# Mutating a minibinder against a bacterial antidote protein

A tryptophan, with its broad ring and its hydrogen-bonding NH, sits on a helix of our target, a bacterial plasmid maintenance system antidote protein. The surrounding surface mixes nonpolar side chains with acidic ones. What would you put against it?

The target sequence: MQQSQEFMTNKLPPISPGQILLAEFMEPMGISQSKLARNIDVPVTRINNIIKHHRSITADTALRLGKYFNINPRWWMNMQDQYYLELAEDEGWEITEDRIRTFSIAS

Our starting minibinder, 76 residues long: MEIDPEKLSNEELVEEILRLAEKLAKNPEAKKILDPNLPEEIEEFKKANGGKISEHGRRFLLYKYLRLKRIEARAQ

Nothing here is measured in a lab: every structure and every outcome is a computed prediction. Each round mutates the best design so far, called the reference, and only an improvement replaces it. Residues are the binder's unless marked as the target's. The starting design has no reliable placement on the target.

## Round 1: R67→K

Would you call R67→K a gain or a loss for predicted binding? Seemingly neither. This swap on helix 4 keeps the positive charge, and with neither version reliably placed, we have no contacts to compare. The start remains the reference.

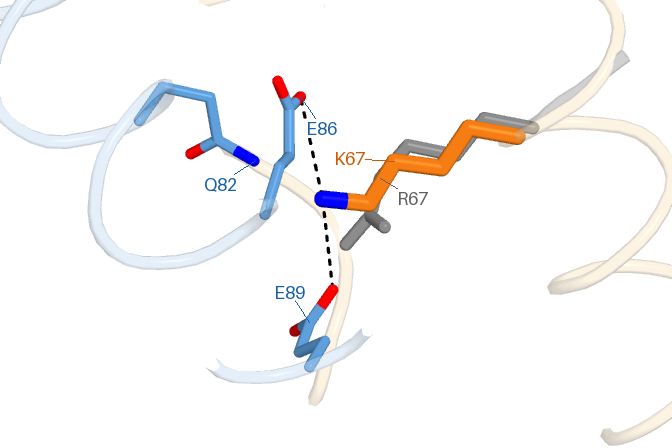
R67→K near target Q82, E86 and E89, with the old side chain gray, the new one orange and target residues blue. The close-ups each come from a single predicted structure, whose polar contacts are dashed; the discussion ignores those that don't recur across predictions.

## Round 2: F45→Y/A48→V

How should F45→Y/A48→V rank against the reference? Above it, by the prediction. The binder now has a defined position: on helix 3, Y45 lies against target I20, E24 and W75 and hydrogen-bonds to that glutamate, while V48 meets target F25 and I71. The added hydroxyl and the extra nonpolar bulk could each help seat the helix, so we cannot divide the credit. Both carry forward.

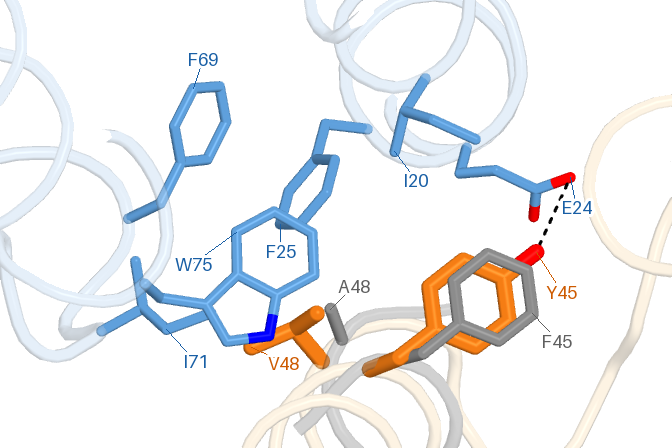
F45→Y/A48→V with target I20, E24, F25, I71 and W75.

## Round 3: L62→Q/K64→H

Would L62→Q/K64→H hurt the binder's grip? Yes, it is predicted to weaken binding. On helix 4 of the reference, L62 touches target L12 and K64 forms a salt bridge with target E86. The variant cannot be placed reliably. Glutamine makes a nonpolar position polar, and histidine is shorter than lysine and mostly uncharged, so either could be responsible.

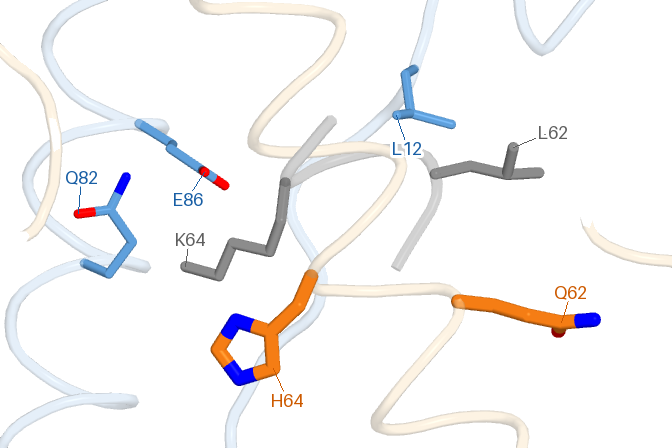
L62→Q/K64→H with target L12, Q82 and E86.

## Round 4: D35→T/N37→L

Is predicted binding better after D35→T/N37→L, or not? It is worse. In the reference, loop residue D35 rests against target Q82, and N37 on helix 3 hydrogen-bonds to target N78. Leucine's side chain cannot make that bond, and threonine removes a charge from the loop. Either might explain why the binder's position becomes uncertain.

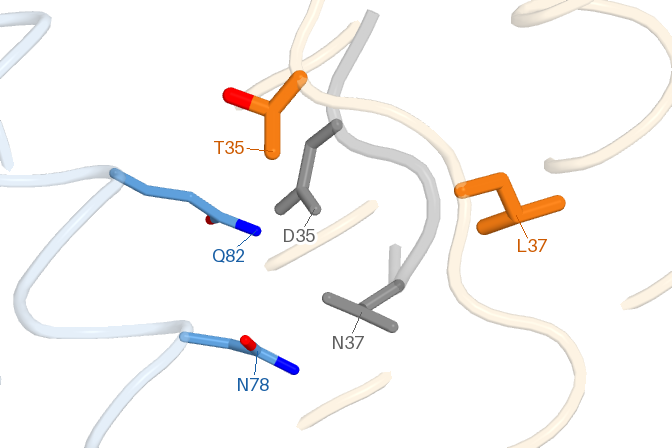
D35→T/N37→L with target N78 and Q82.

## Round 5: I33→R

Does I33→R bring stronger binding than the reference? Yes, stronger binding is predicted. I33 on helix 2 has no consistent partner on the target, whereas arginine forms a salt bridge with target E97. Elsewhere, R74 gains one with target D98. A long, positive side chain appears to suit this acidic stretch, and R33 joins the reference.

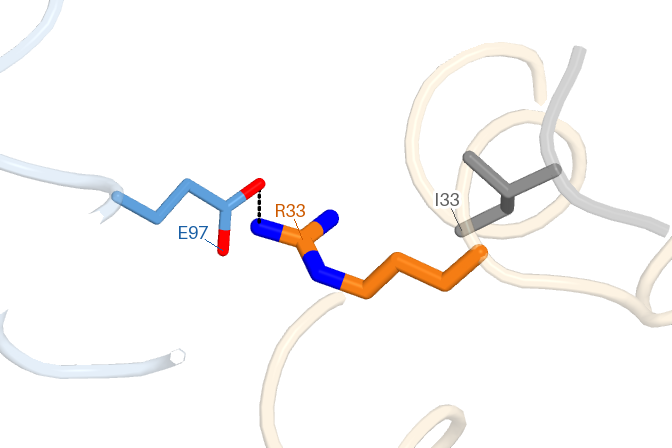
I33→R with target E97.

## Round 6: R33→N/E40→Y

In your view, is R33→N/E40→Y a gain or a loss? Seemingly a loss of predicted binding, with no settled placement. Asparagine lacks the charge and reach that R33 uses to pair with target E97, which is a plausible cause. E40 on helix 3 only grazes target W75, but a bulky tyrosine there may also contribute.

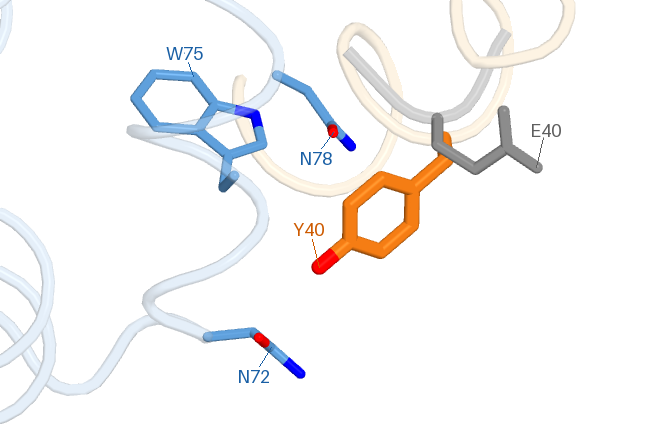
E40→Y with target N72, W75 and N78.

## Round 7: R70→S

Where should R70→S rank in predicted binding? Below the reference. From helix 4, R70 hydrogen-bonds to the backbone of target N10 and forms a salt bridge with target D90. Serine keeps no lasting contact with the target, presumably because it is uncharged and too short to span the gap.

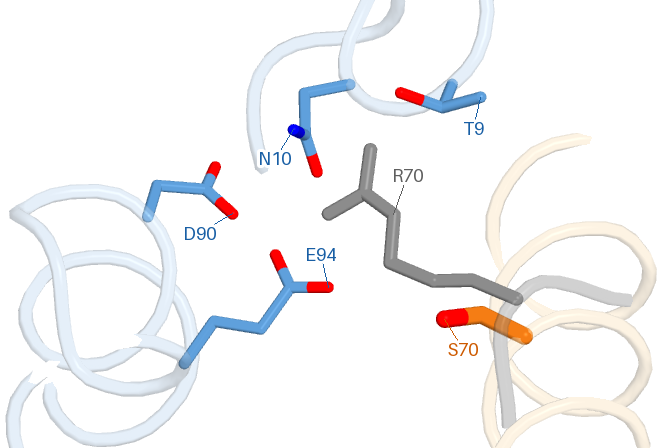
R70→S with target T9, N10, D90 and E94.

## Round 8: N37→G

Would N37→G loosen the binder's hold? Yes, binding is expected to weaken. N37 sits against target N78, and with glycine the binder has no dependable position. Glycine removes the contacting side chain and also tends to destabilize helices, so the cost may lie both at the interface and within helix 3.

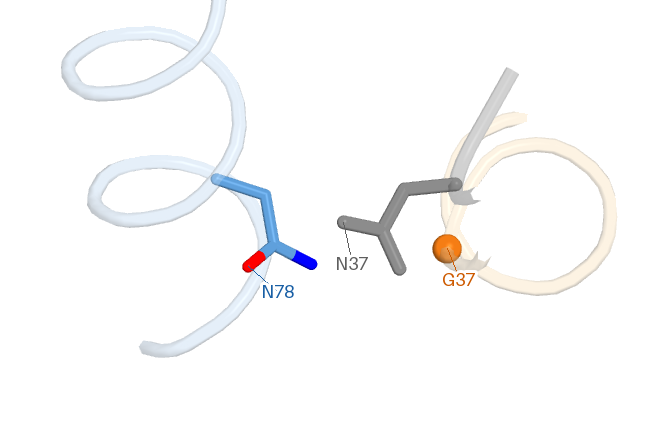
N37→G with target N78.

## Round 9: R59→F/R70→T

Is binding better after R59→F/R70→T? No, it is predicted to be far worse. On helix 4 of the reference, R59 leans on target I15, while R70 holds target D90 and the backbone of target N10. The variant finds no clear placement. Round 7 makes the loss of R70 a likely contributor, and a rigid ring at 59 may add to the cost.

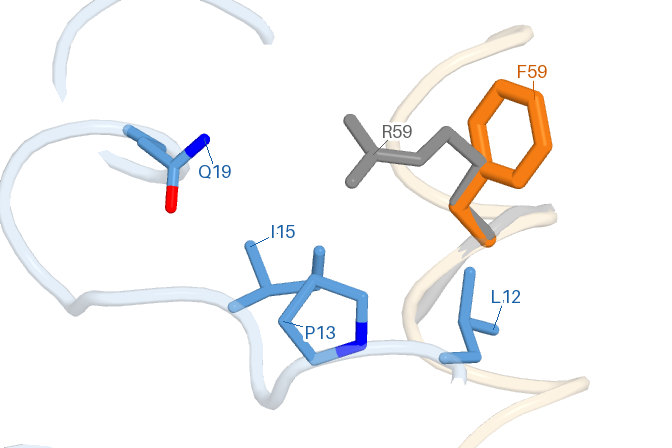
R59→F, laid onto the earlier design's pose, with target L12, P13, I15 and Q19.

## Round 10: D4→S/K64→I

Does D4→S/K64→I strengthen binding? No, predicted binding weakens sharply, and the arrangement of the complex becomes uncertain. D4 lies in a loop with no regular target contact, whereas K64 pairs with target E86. Suspicion falls on losing the lysine, although this pair of mutations cannot settle the matter.

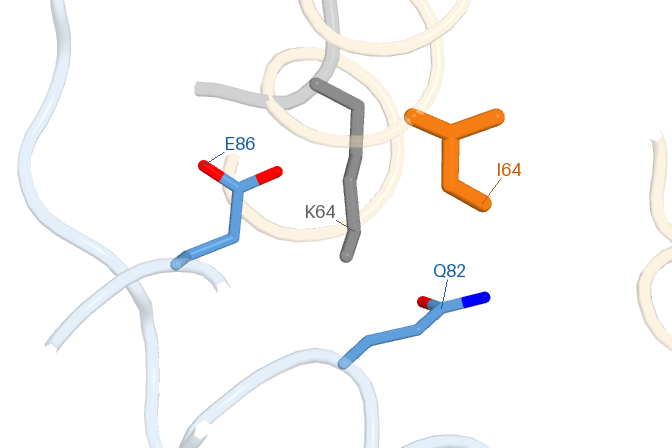
K64→I with target Q82 and E86.

## Round 11: D35→I/Y45→W

Would you judge D35→I/Y45→W a gain or a loss? The prediction points to a loss. In the reference, D35 touches target Q82, while Y45 hydrogen-bonds to target E24 and lies against target W75. The variant has no trustworthy placement. A larger ring may crowd position 45, or isoleucine may suit the loop poorly.

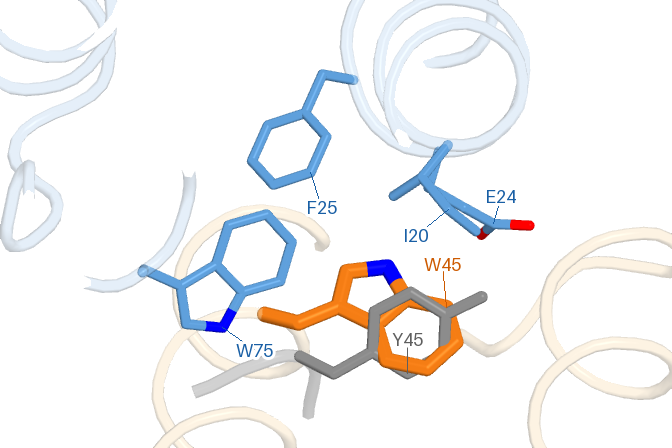
Y45→W with target I20, E24, F25 and W75.

## Round 12: K64→I

How should K64→I alone rank? Far below the reference in predicted binding, again without a defined position on the target. This mutation is therefore enough for a large loss without D4→S. The likely reason is that a short, branched hydrocarbon cannot replace lysine's salt bridge with target E86.

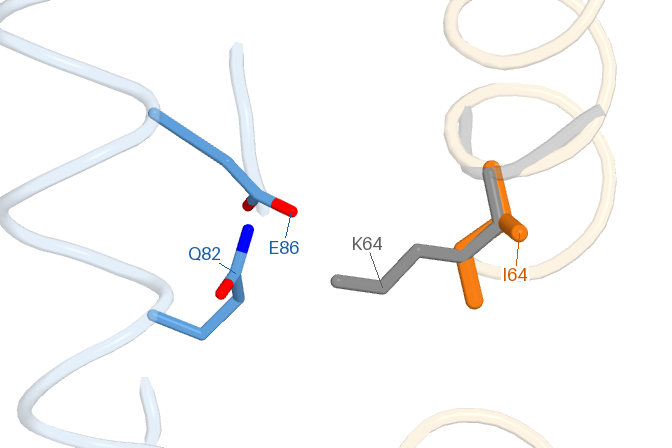
K64→I, laid onto the earlier design's pose, with target Q82 and E86.

## Round 13: E6→L/K64→R

Would E6→L/K64→R hurt the grip? Yes, modelled binding weakens. Loop residue E6 touches target F7, a contact leucine does not maintain. R64 keeps the salt bridge with target E86, and R67 gains one to the same glutamate. But the binder shifts: H56 leaves target A23, Y63 leaves target L12, and R74 loses its bridge to target D98. Either mutation could drive the shift, so preserving a charge pair does not guarantee the rest of an interface.

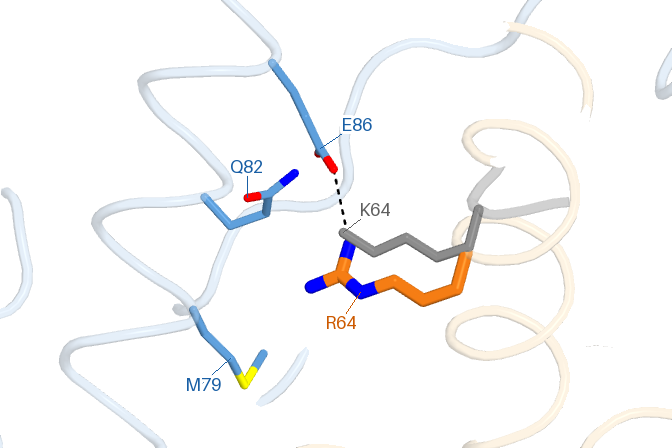
K64→R with target M79, Q82 and E86.

## Round 14: D35→L

Is binding better after D35→L, or not? It is computed to be far worse, and the binder no longer settles in one clear place. D35's contact with target Q82 hardly explains so large an effect. Aspartate may help shape the loop, which would also fit the losses in the paired mutations that put threonine or isoleucine here.

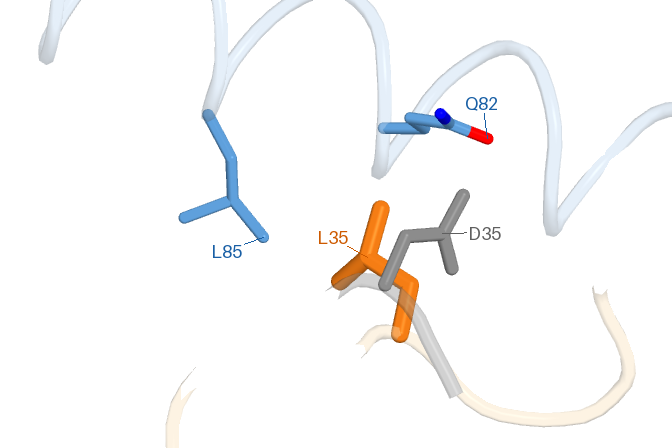
D35→L with target Q82 and L85.

## Round 15: Y45→L

Does Y45→L bring stronger binding than the reference? Yes, the prediction is far stronger. Leucine stays against target E24 but gives up tyrosine's hydrogen bond to it, along with the contact to target W75. In return, backbone hydrogen bonds appear between E40 and target W75 and between S54 and target E24. Perhaps a smaller side chain lets the surrounding binder fit more closely than an aromatic ring allows. L45 enters the reference.

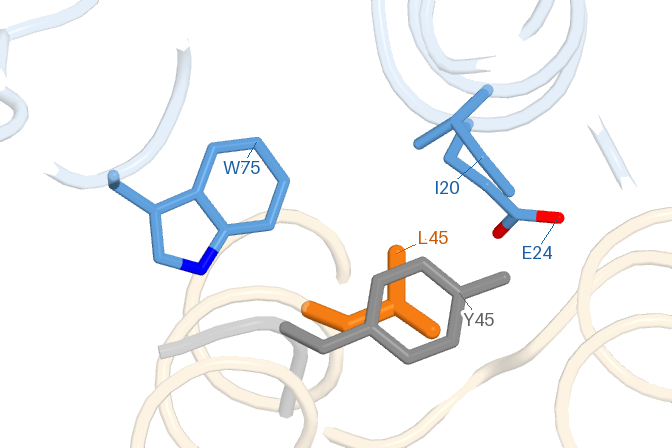
Y45→L with target I20, E24 and W75.

## Round 16: E41→V

What would you say of E41→V, gain or loss? Seemingly a wash for predicted binding. E41 on helix 3 makes a backbone hydrogen bond to target W75 and touches target M79. Valine nestles against both residues, but the backbone bonds to that tryptophan from positions 40 and 41 are gone. The added nonpolar contact may offset their loss. The reference keeps E41.

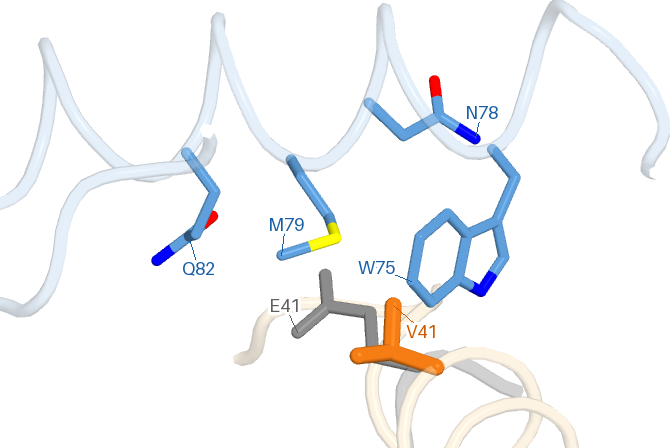
E41→V with target W75, N78, M79 and Q82.

## Round 17: H56→T/R59→M

Where does H56→T/R59→M rank? Above the reference in predicted binding. On helix 4, T56 keeps histidine's contact with target A23 and adds target Q19, while M59 keeps arginine's contact with target I15 and adds target L12. Flexible, uncharged methionine plausibly suits this nonpolar patch, though neither mutation is tested alone. Both are kept.

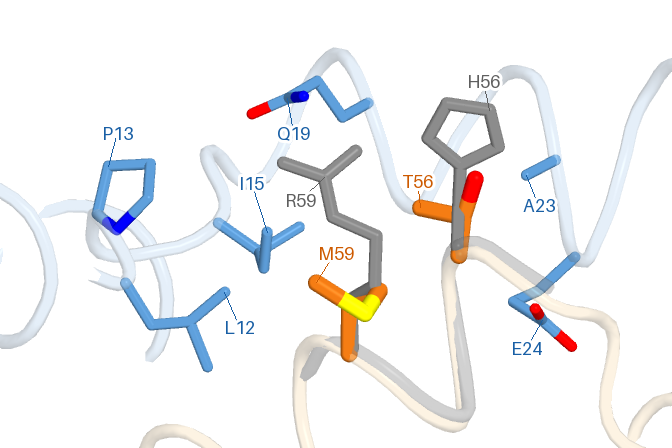
H56→T/R59→M with target L12, I15, Q19 and A23.

## The resulting design

The best design overall is the start with I33→R/F45→L/A48→V/H56→T/R59→M. It is predicted to bind far better than the start, through a well-defined interface.

Its sequence: MEIDPEKLSNEELVEEILRLAEKLAKNPEAKKRLDPNLPEEIEELKKVNGGKISETGRMFLLYKYLRLKRIEARAQ

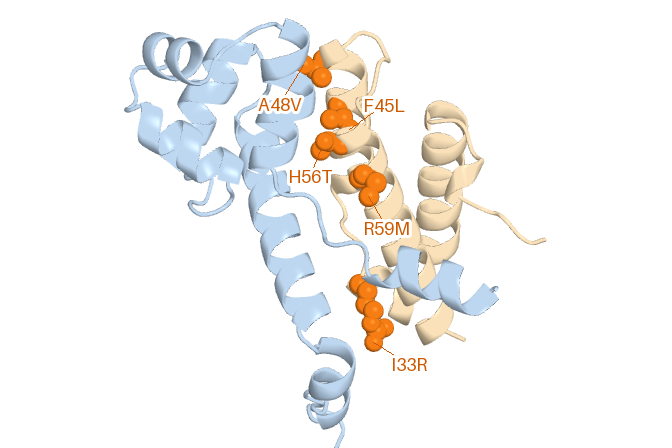
The whole final complex, with the target pale blue, the binder pale orange and side chains that differ from the start as orange spheres.

## What does this target want from a binder?

The predictions favor long, positive side chains facing the target's acidic stretch. K64 pairs with target E86, R70 with target D90 and R33 with target E97, and a single mutation supports each choice. R67 with target E89, and R74 with target E97 and D98, extend that network in the final model.

At the nonpolar patches, they favor side chains of moderate size: L45 against target I20 and E24, V48 against target F25, T56 against target Q19 and A23, and M59 against target L12 and I15. Among these, only leucine's benefit is isolated. F60, Y63 and L66 also cover nonpolar target surface, though they are never varied.

They also favor keeping small, polar D35 and N37 beside target Q82 and N78, and leaving room for backbone hydrogen bonds to target E24 and W75.

What do they disfavor? Isoleucine at 64 and leucine at 35 carry large predicted costs, and serine at 70 and glycine at 37 carry clear ones. At 45, tyrosine ranks far below leucine despite its hydrogen bond, so judge a side chain by what it lets its neighbors do as well as by its own contacts.